# Reading mutations in a minibinder against an exportin-1 domain protein

The binder covers a largely helical surface, with hydrophobic side chains interspersed among polar ones. This surface belongs to an Exportin-1 C-terminal domain-containing protein from flowering plants (Mesangiospermae), and the sequence shown may be just one domain.

Target sequence: MRSIFFFWQCASAIDSLAAFYFNNITAGDNPPSPAALNLARHIGELPSLFPQILKSLFEIIIFEDAGNQWSLSRPILSLIMISEQMFSDLRAQILASQPLDQQQRLSQCFDKLMTDVTRSLEPKNRDRFTQNLTTFRHDFRAK

Starting binder, 63 residues with two helices: PSEFVDEEMMERAREAAREMREYLDKLRSGDSEDDEEEDELVEAIIKNGEIVLKLFLKGLRRR

Here is the predicted structure of the unmutated complex.
Amino acid sequence: MRSIFFFWQCASAIDSLAAFYFNNITAGDNPPSPAALNLARHIGELPSLFPQILKSLFEIIIFEDAGNQWSLSRPILSLIMISEQMFSDLRAQILASQPLDQQQRLSQCFDKLMTDVTRSLEPKNRDRFTQNLTTFRHDFRAK
Amino acid sequence: PSEFVDEEMMERAREAAREMREYLDKLRSGDSEDDEEEDELVEAIIKNGEIVLKLFLKGLRRR
């Protein structure tokens, strides 16, 4: 199955694009370059793809038995960091996709996901988020 | 199944991902480029970015 290599390359590119937006607009150098502002504006004009990608990646790492795909935590965090709204939208979409009897437990897992995670793409913050995502999967799937 | 269905699409996505990252690196490291050259980099990043996003989403849906 060749999908792992395909996913690595594409996921890494998506992480780079989202991280560029975060570093130049959200967390931002002051002032950001005109090119960074132009790119960030055009990223905003790809409006439905980023939330769909984020949702799909999250579903893979939480709900699938696909082994250790924790490298996906990098694009997931970068996409969450694009704006304040990305996480709340992800949470709403994932909750709505699940049966009502799972939603309270899933919501409790989401309450813990961002614990000690700051708005940063520095390595230790990425590591903390990866740990939280691992805990999320374990707690939700334990029953 | 072991068949390489859409091998051409996978290769296109890989090339687009590589190019997008290279252009992002140039944009990030470039600090005295002309506006015209920067506009071309931005356009290339968007073009390749759309290719990557659309093909990746297709790949996710085929799972």

All structures and binding effects here come from computation, and none has been measured. Each mutant is built on and compared with the parent sequence, meaning the best design so far. Mutations always refer to the binder.

## G59A

Before G59A goes on an order sheet, is it predicted to hurt binding? No, it helps greatly in the model. Gly59, in the binder's second helix, only grazes target Phe6 and Phe7, whereas alanine packs against both. The added methyl group probably improves the fit and steadies the helix. This mutant becomes the parent sequence.

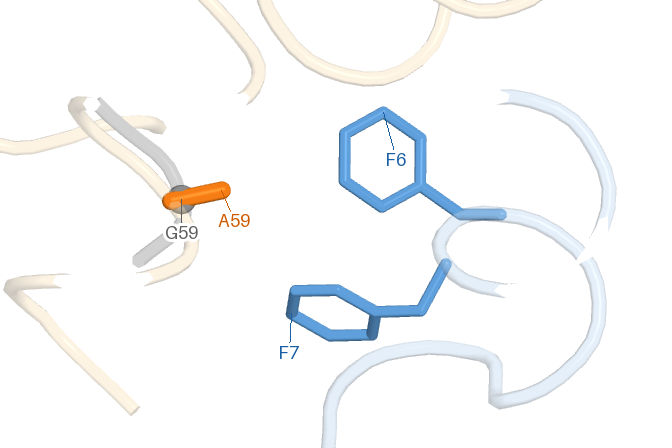
G59A beside target Phe6 and Phe7, with the old side chain gray, the new one orange and target residues blue. Only one of the repeated predictions is pictured each time, with dashes for its possible hydrogen bonds; the description keeps to bonds found in a majority of the models.

## M10Q + F56Y + L57M

Would you expect M10Q + F56Y + L57M to loosen the binder's hold? Yes, the predicted hold loosens. Binder Gln10 still meets target Phe6, Met57 additionally reaches target Leu49, and Tyr56 hydrogen-bonds to the backbone of target Phe7. Burying a hydroxyl in hydrophobic surroundings may cost more than that bond repays, but no single mutation can be blamed.

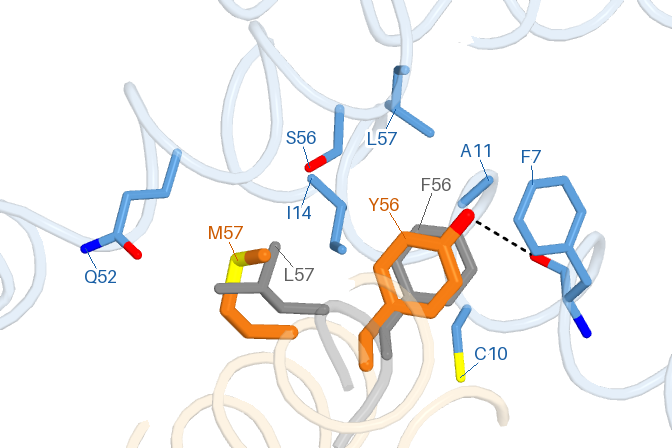
F56Y and L57M with target Phe7, Cys10, Ile14, Gln52 and Leu57.

## M10Q + V42K + I46Q

How should M10Q + V42K + I46Q compare with the parent sequence? Binding is likely much impaired, and no reliable bound structure emerges. In the parent, binder Val42 rests on target Ala35 and Leu39, and Ile46 on target Leu39 and His42. Charged and polar replacements plausibly suit this patch poorly, though their separate effects are unknown.

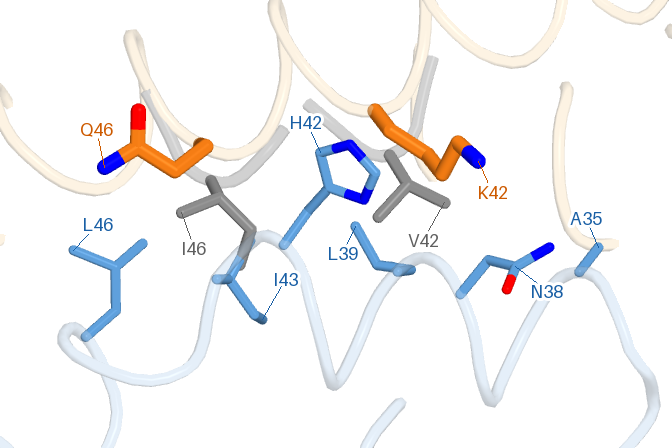
V42K and I46Q near target Ala35, Leu39 and His42.

## R61T

Does R61T weaken the modelled interaction? No, it is essentially unaffected. Binder Arg61 hydrogen-bonds to target Gln52, while the shorter threonine merely brushes target Ser56. That bond seems dispensable, perhaps because water can replace it. The parent sequence stays.

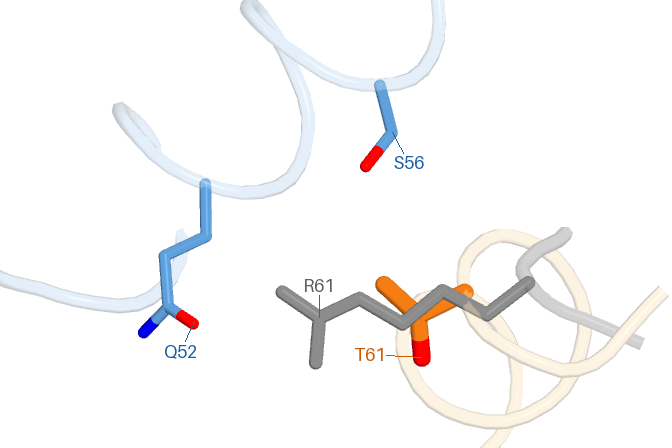
R61T beside target Gln52 and Ser56.

## R14Q + L27M + I46V

Does R14Q + L27M + I46V leave predicted affinity intact? Yes, it stays about level. Binder Gln14 adds a hydrogen bond to target Gln9 and packing on Phe6, and Met27 keeps leucine's contacts with target Phe20 and Ala35. Binder Val46 retains target His42 but loses Leu39. Small gains and losses may cancel, and none of these mutations is kept.

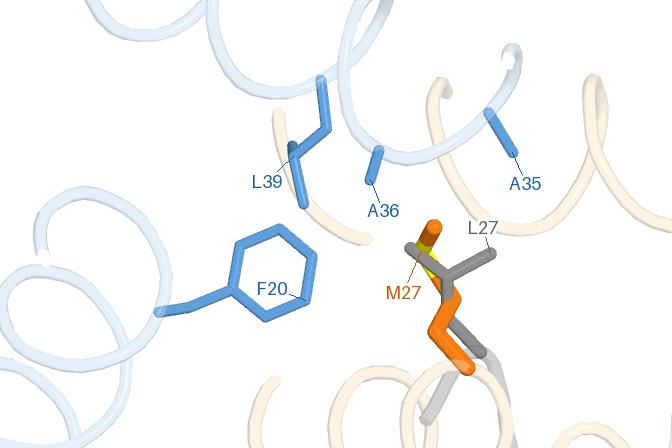
L27M with target Phe20, Ala35, Ala36 and Leu39.

## D39S + E50D + A59E

Is D39S + E50D + A59E predicted to hurt binding? No, the set is essentially neutral and is left behind. Binder positions 39 and 50 give up only marginal contacts with target Asn38 and Leu46. Glu59 keeps target Phe6 but loses Phe7, while binder Ala17 and Leu60 gain packing that may compensate.

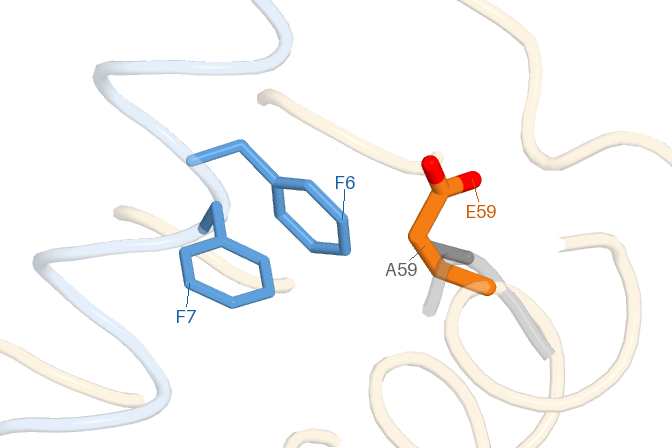
A59E beside target Phe6 and Phe7.

## V42A

Would you expect V42A to loosen the hold? Yes, the modelled hold loosens sharply. Valine, in the binder's second helix, packs against target Ala35 and Leu39, which alanine scarcely reaches. Removing two methyl groups probably leaves a gap in the interface.

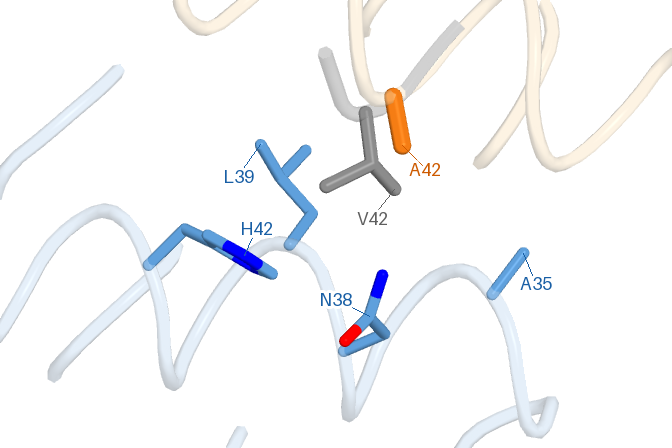
V42A with target Ala35, Asn38, Leu39 and His42.

## V42I

What is the expected outcome of V42I? Binding is likely impaired relative to the parent sequence. Isoleucine keeps target Ala35 and Leu39 and adds Asn38, while binder Arg14 ends up near the like-charged target Arg2. Since both smaller and larger side chains lose, position 42 appears to need a close fit.

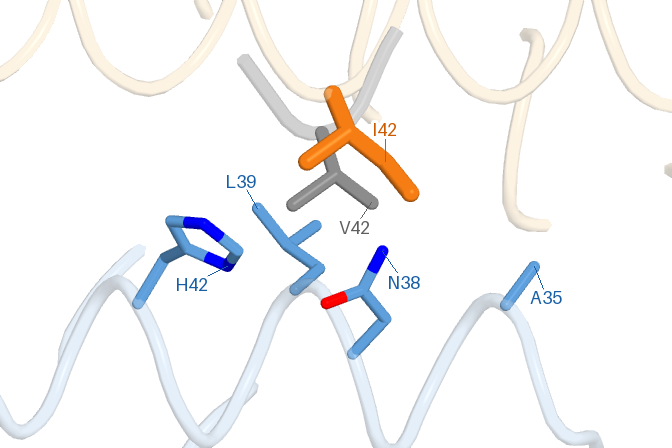
V42I with target Ala35, Asn38, Leu39 and His42.

## L24N + D39N + A59S

Does L24N + D39N + A59S weaken the interaction? Yes, the predicted weakening is large. Leu24, in the binder's first helix, packs against target Ser16, Leu17 and Phe20, but asparagine only skims Phe20. Binder Ser59 loses target Phe7, and Arg21 loses its hold on target Ser12 and Ala13. New hydrogen bonds, including one from binder Asn39 to target Asn38, apparently cannot replace the lost packing.

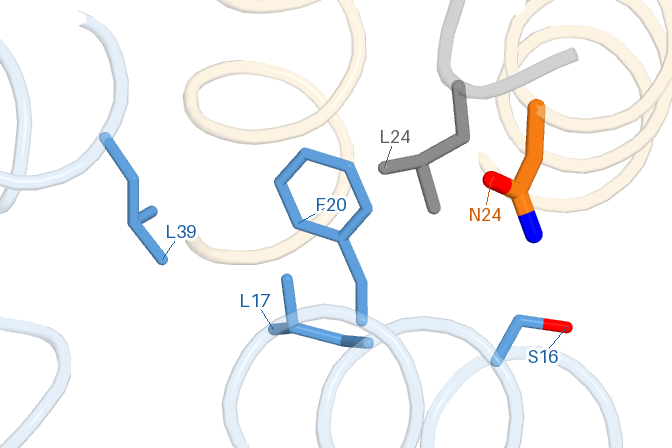
L24N near target Ser16, Leu17 and Phe20.

## R14K + L24F + R63N

Does R14K + L24F + R63N preserve predicted affinity? No, it drops. Binder Phe24 touches the same target residues as leucine, though its ring may fit less well, and Lys14 trades target Gln9 for Phe6. At the binder's C-terminus, Asn63 meets target Met1 but abandons Phe7, Ile60, a salt bridge to Glu64 and a hydrogen bond to Gln69. The cause could lie in several places.

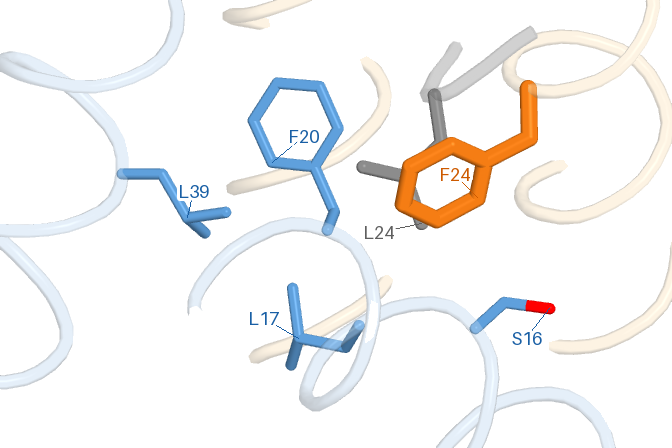
L24F near target Ser16, Leu17 and Phe20.

## M10E

Before ordering M10E, should we expect it to hurt binding? No, it is essentially neutral in the model. Glutamate, in the binder's first helix, packs on target Phe6 as methionine does. Its charged tip can probably stay in water. The parent sequence is unchanged.

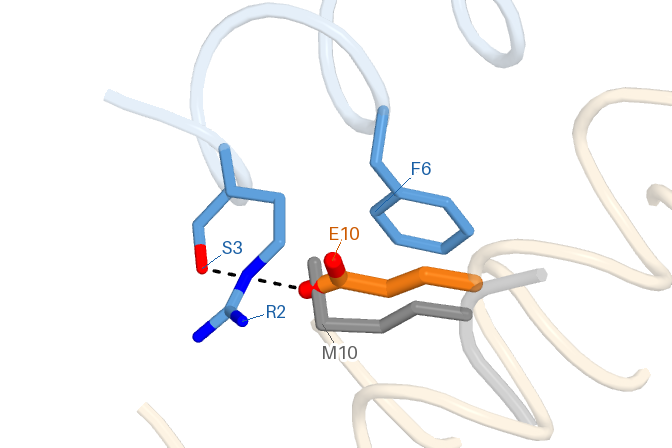
M10E beside target Arg2, Ser3 and Phe6.

## L24A + V42I + I45R

Would you expect L24A + V42I + I45R to loosen the hold? Yes, the prediction is far poorer, with no trustworthy placement of the binder. V42I is already unfavorable alone. Alanine also shortens the side chain facing target Leu17 and Phe20, and arginine puts a charge where binder Ile45 meets target Leu39. Either could add to the damage.

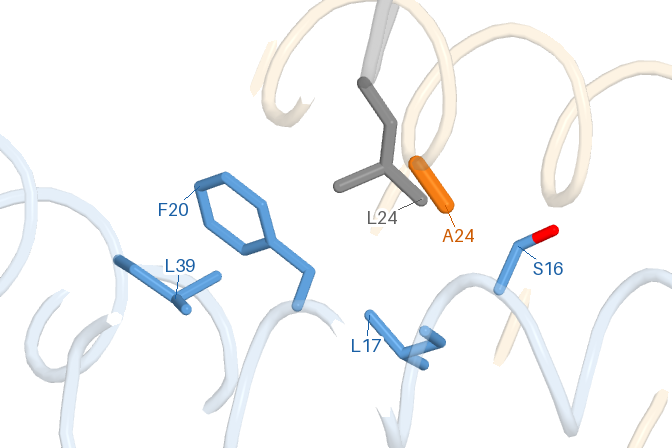
L24A near target Ser16, Leu17 and Phe20.

## R14K

How is R14K alone expected to fare? Binding is likely comparable to that of the parent sequence, which stays. Lysine preserves the positive charge and the contact with target Gln9, and adds Phe6. This suggests that the loss with R14K + L24F + R63N involves the other two mutations.

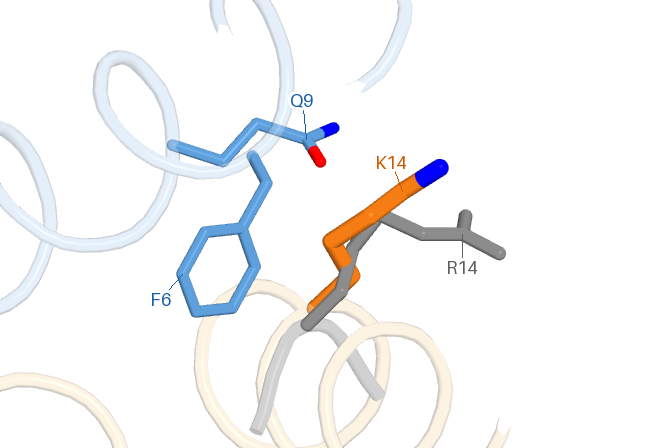
R14K beside target Phe6 and Gln9.

## R21Y + L53G + R63L

Does R21Y + L53G + R63L weaken the interaction? No, the predicted interaction tightens greatly, and this mutant becomes the parent sequence.

Arg21, in the binder's first helix, hydrogen-bonds to target Ser12 and packs on Ala13. Tyrosine lies against target Ala13 and Ser16, hydrogen-bonding to Ser16 and to the backbone of Ser12 and Ala13. Small residues like these plausibly leave room for a flat ring. Binder Leu63 keeps target Phe7 and Ile60 without arginine's polar bonds, and binder Val5 now reaches target Phe6 and Phe7.

Gly53, however, gives up most of leucine's packing on target Ile14, Leu49, Phe50 and Ile53. It may let the binder settle differently, or be a cost that the others outweigh. Credit belongs to the three together.

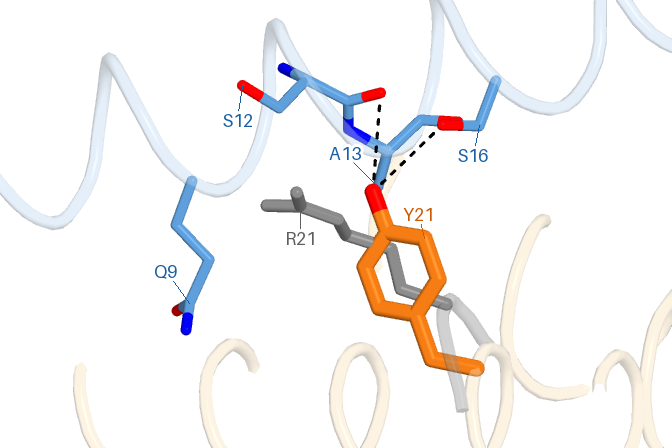
R21Y with target Gln9, Ser12, Ala13 and Ser16.

## L57T

Does L57T leave predicted affinity intact? No, it falls steeply. Leucine, in the binder's second helix, packs on target Gln52 and Ile53. Threonine keeps Ile53 but swaps Gln52 for Ser56, and binder Val5 loses target Phe6 and Phe7. A shorter, more polar residue that favors helices less probably unsettles this end of the interface.

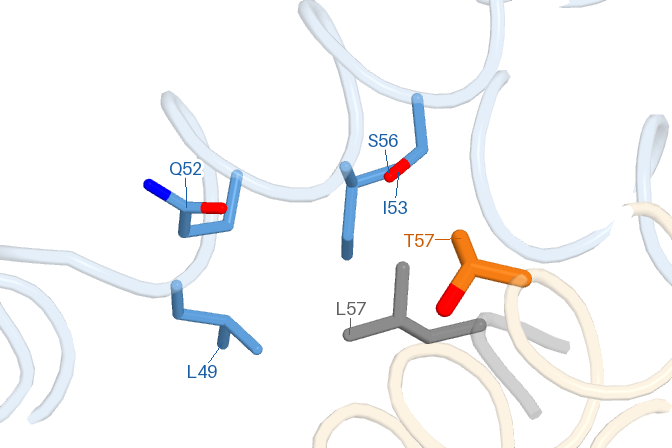
L57T with target Leu49, Gln52, Ile53 and Ser56.

## M10A

Is M10A predicted to hurt binding? No, it is essentially neutral, and the parent sequence stands. Methionine packs on target Arg2 and Phe6, while alanine only grazes Phe6. As with M10E, the result suggests that this side chain contributes little.

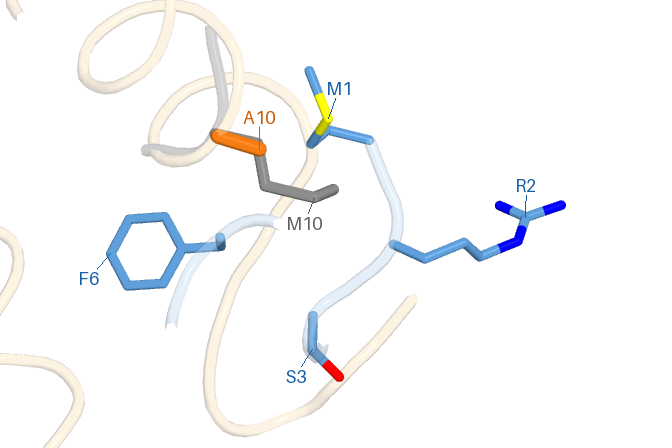
M10A beside target Met1, Arg2, Ser3 and Phe6.

## A17V + L55F + R61H

Would you expect A17V + L55F + R61H to loosen the hold? Yes, it loosens in the model. Binder Val17 moves from target Gln9 to Phe6, Phe55 adds target Cys10 to its Phe6 contact, and His61 hydrogen-bonds to target Ser56 instead of Gln52. Meanwhile, binder Val5 and Ala59 both lose target Phe6. Crowding around that ring is a possible, untested explanation.

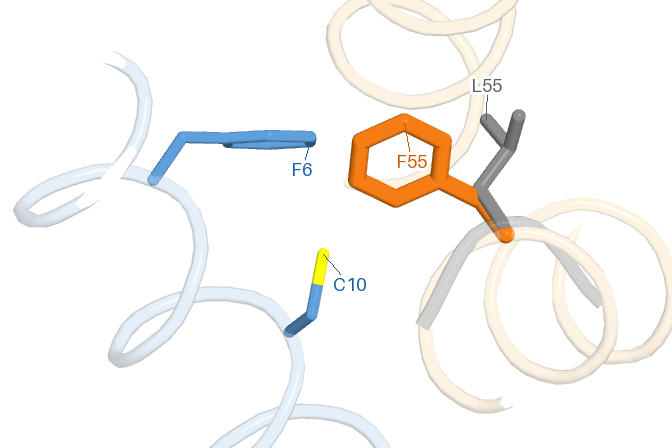
L55F beside target Phe6 and Cys10.

## The resulting design

The best design carries R21Y + L53G + G59A + R63L. It is predicted to bind far better than the starting binder, with a confidently modelled interface.

Final sequence: PSEFVDEEMMERAREAAREMYEYLDKLRSGDSEDDEEEDELVEAIIKNGEIVGKLFLKALRRL

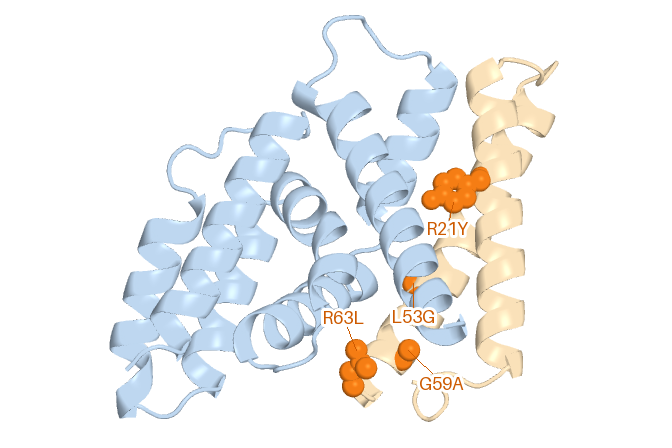
The whole final complex, with the target pale blue, the binder pale orange and side chains that differ from the start as orange spheres.

## What this target wants

The predictions favor closely fitted hydrophobic packing. The clearest evidence, from single mutations, supports binder Ala59 against target Phe6 and Phe7, Val42 against target Leu39, and Leu57 against target Gln52 and Ile53.

Combined mutations give weaker support for keeping binder Leu24 by target Phe20, hydrophobic residues at 45 and 46 by target Leu39, and Phe56 among target Phe7, Cys10 and Ile14. Tyr21, which combines packing with hydrogen bonds around target Ser12 to Ser16, is favored as a set with Gly53 and Leu63. Binder positions 10, 14 and 61 appear more tolerant.

The predictions argue against shrinking or enlarging Val42, putting threonine at 57, returning to glycine at 59, and placing charged or polar groups against the target's hydrophobic patches. Extra hydrogen bonds or contacts alone do not reliably improve modelled binding.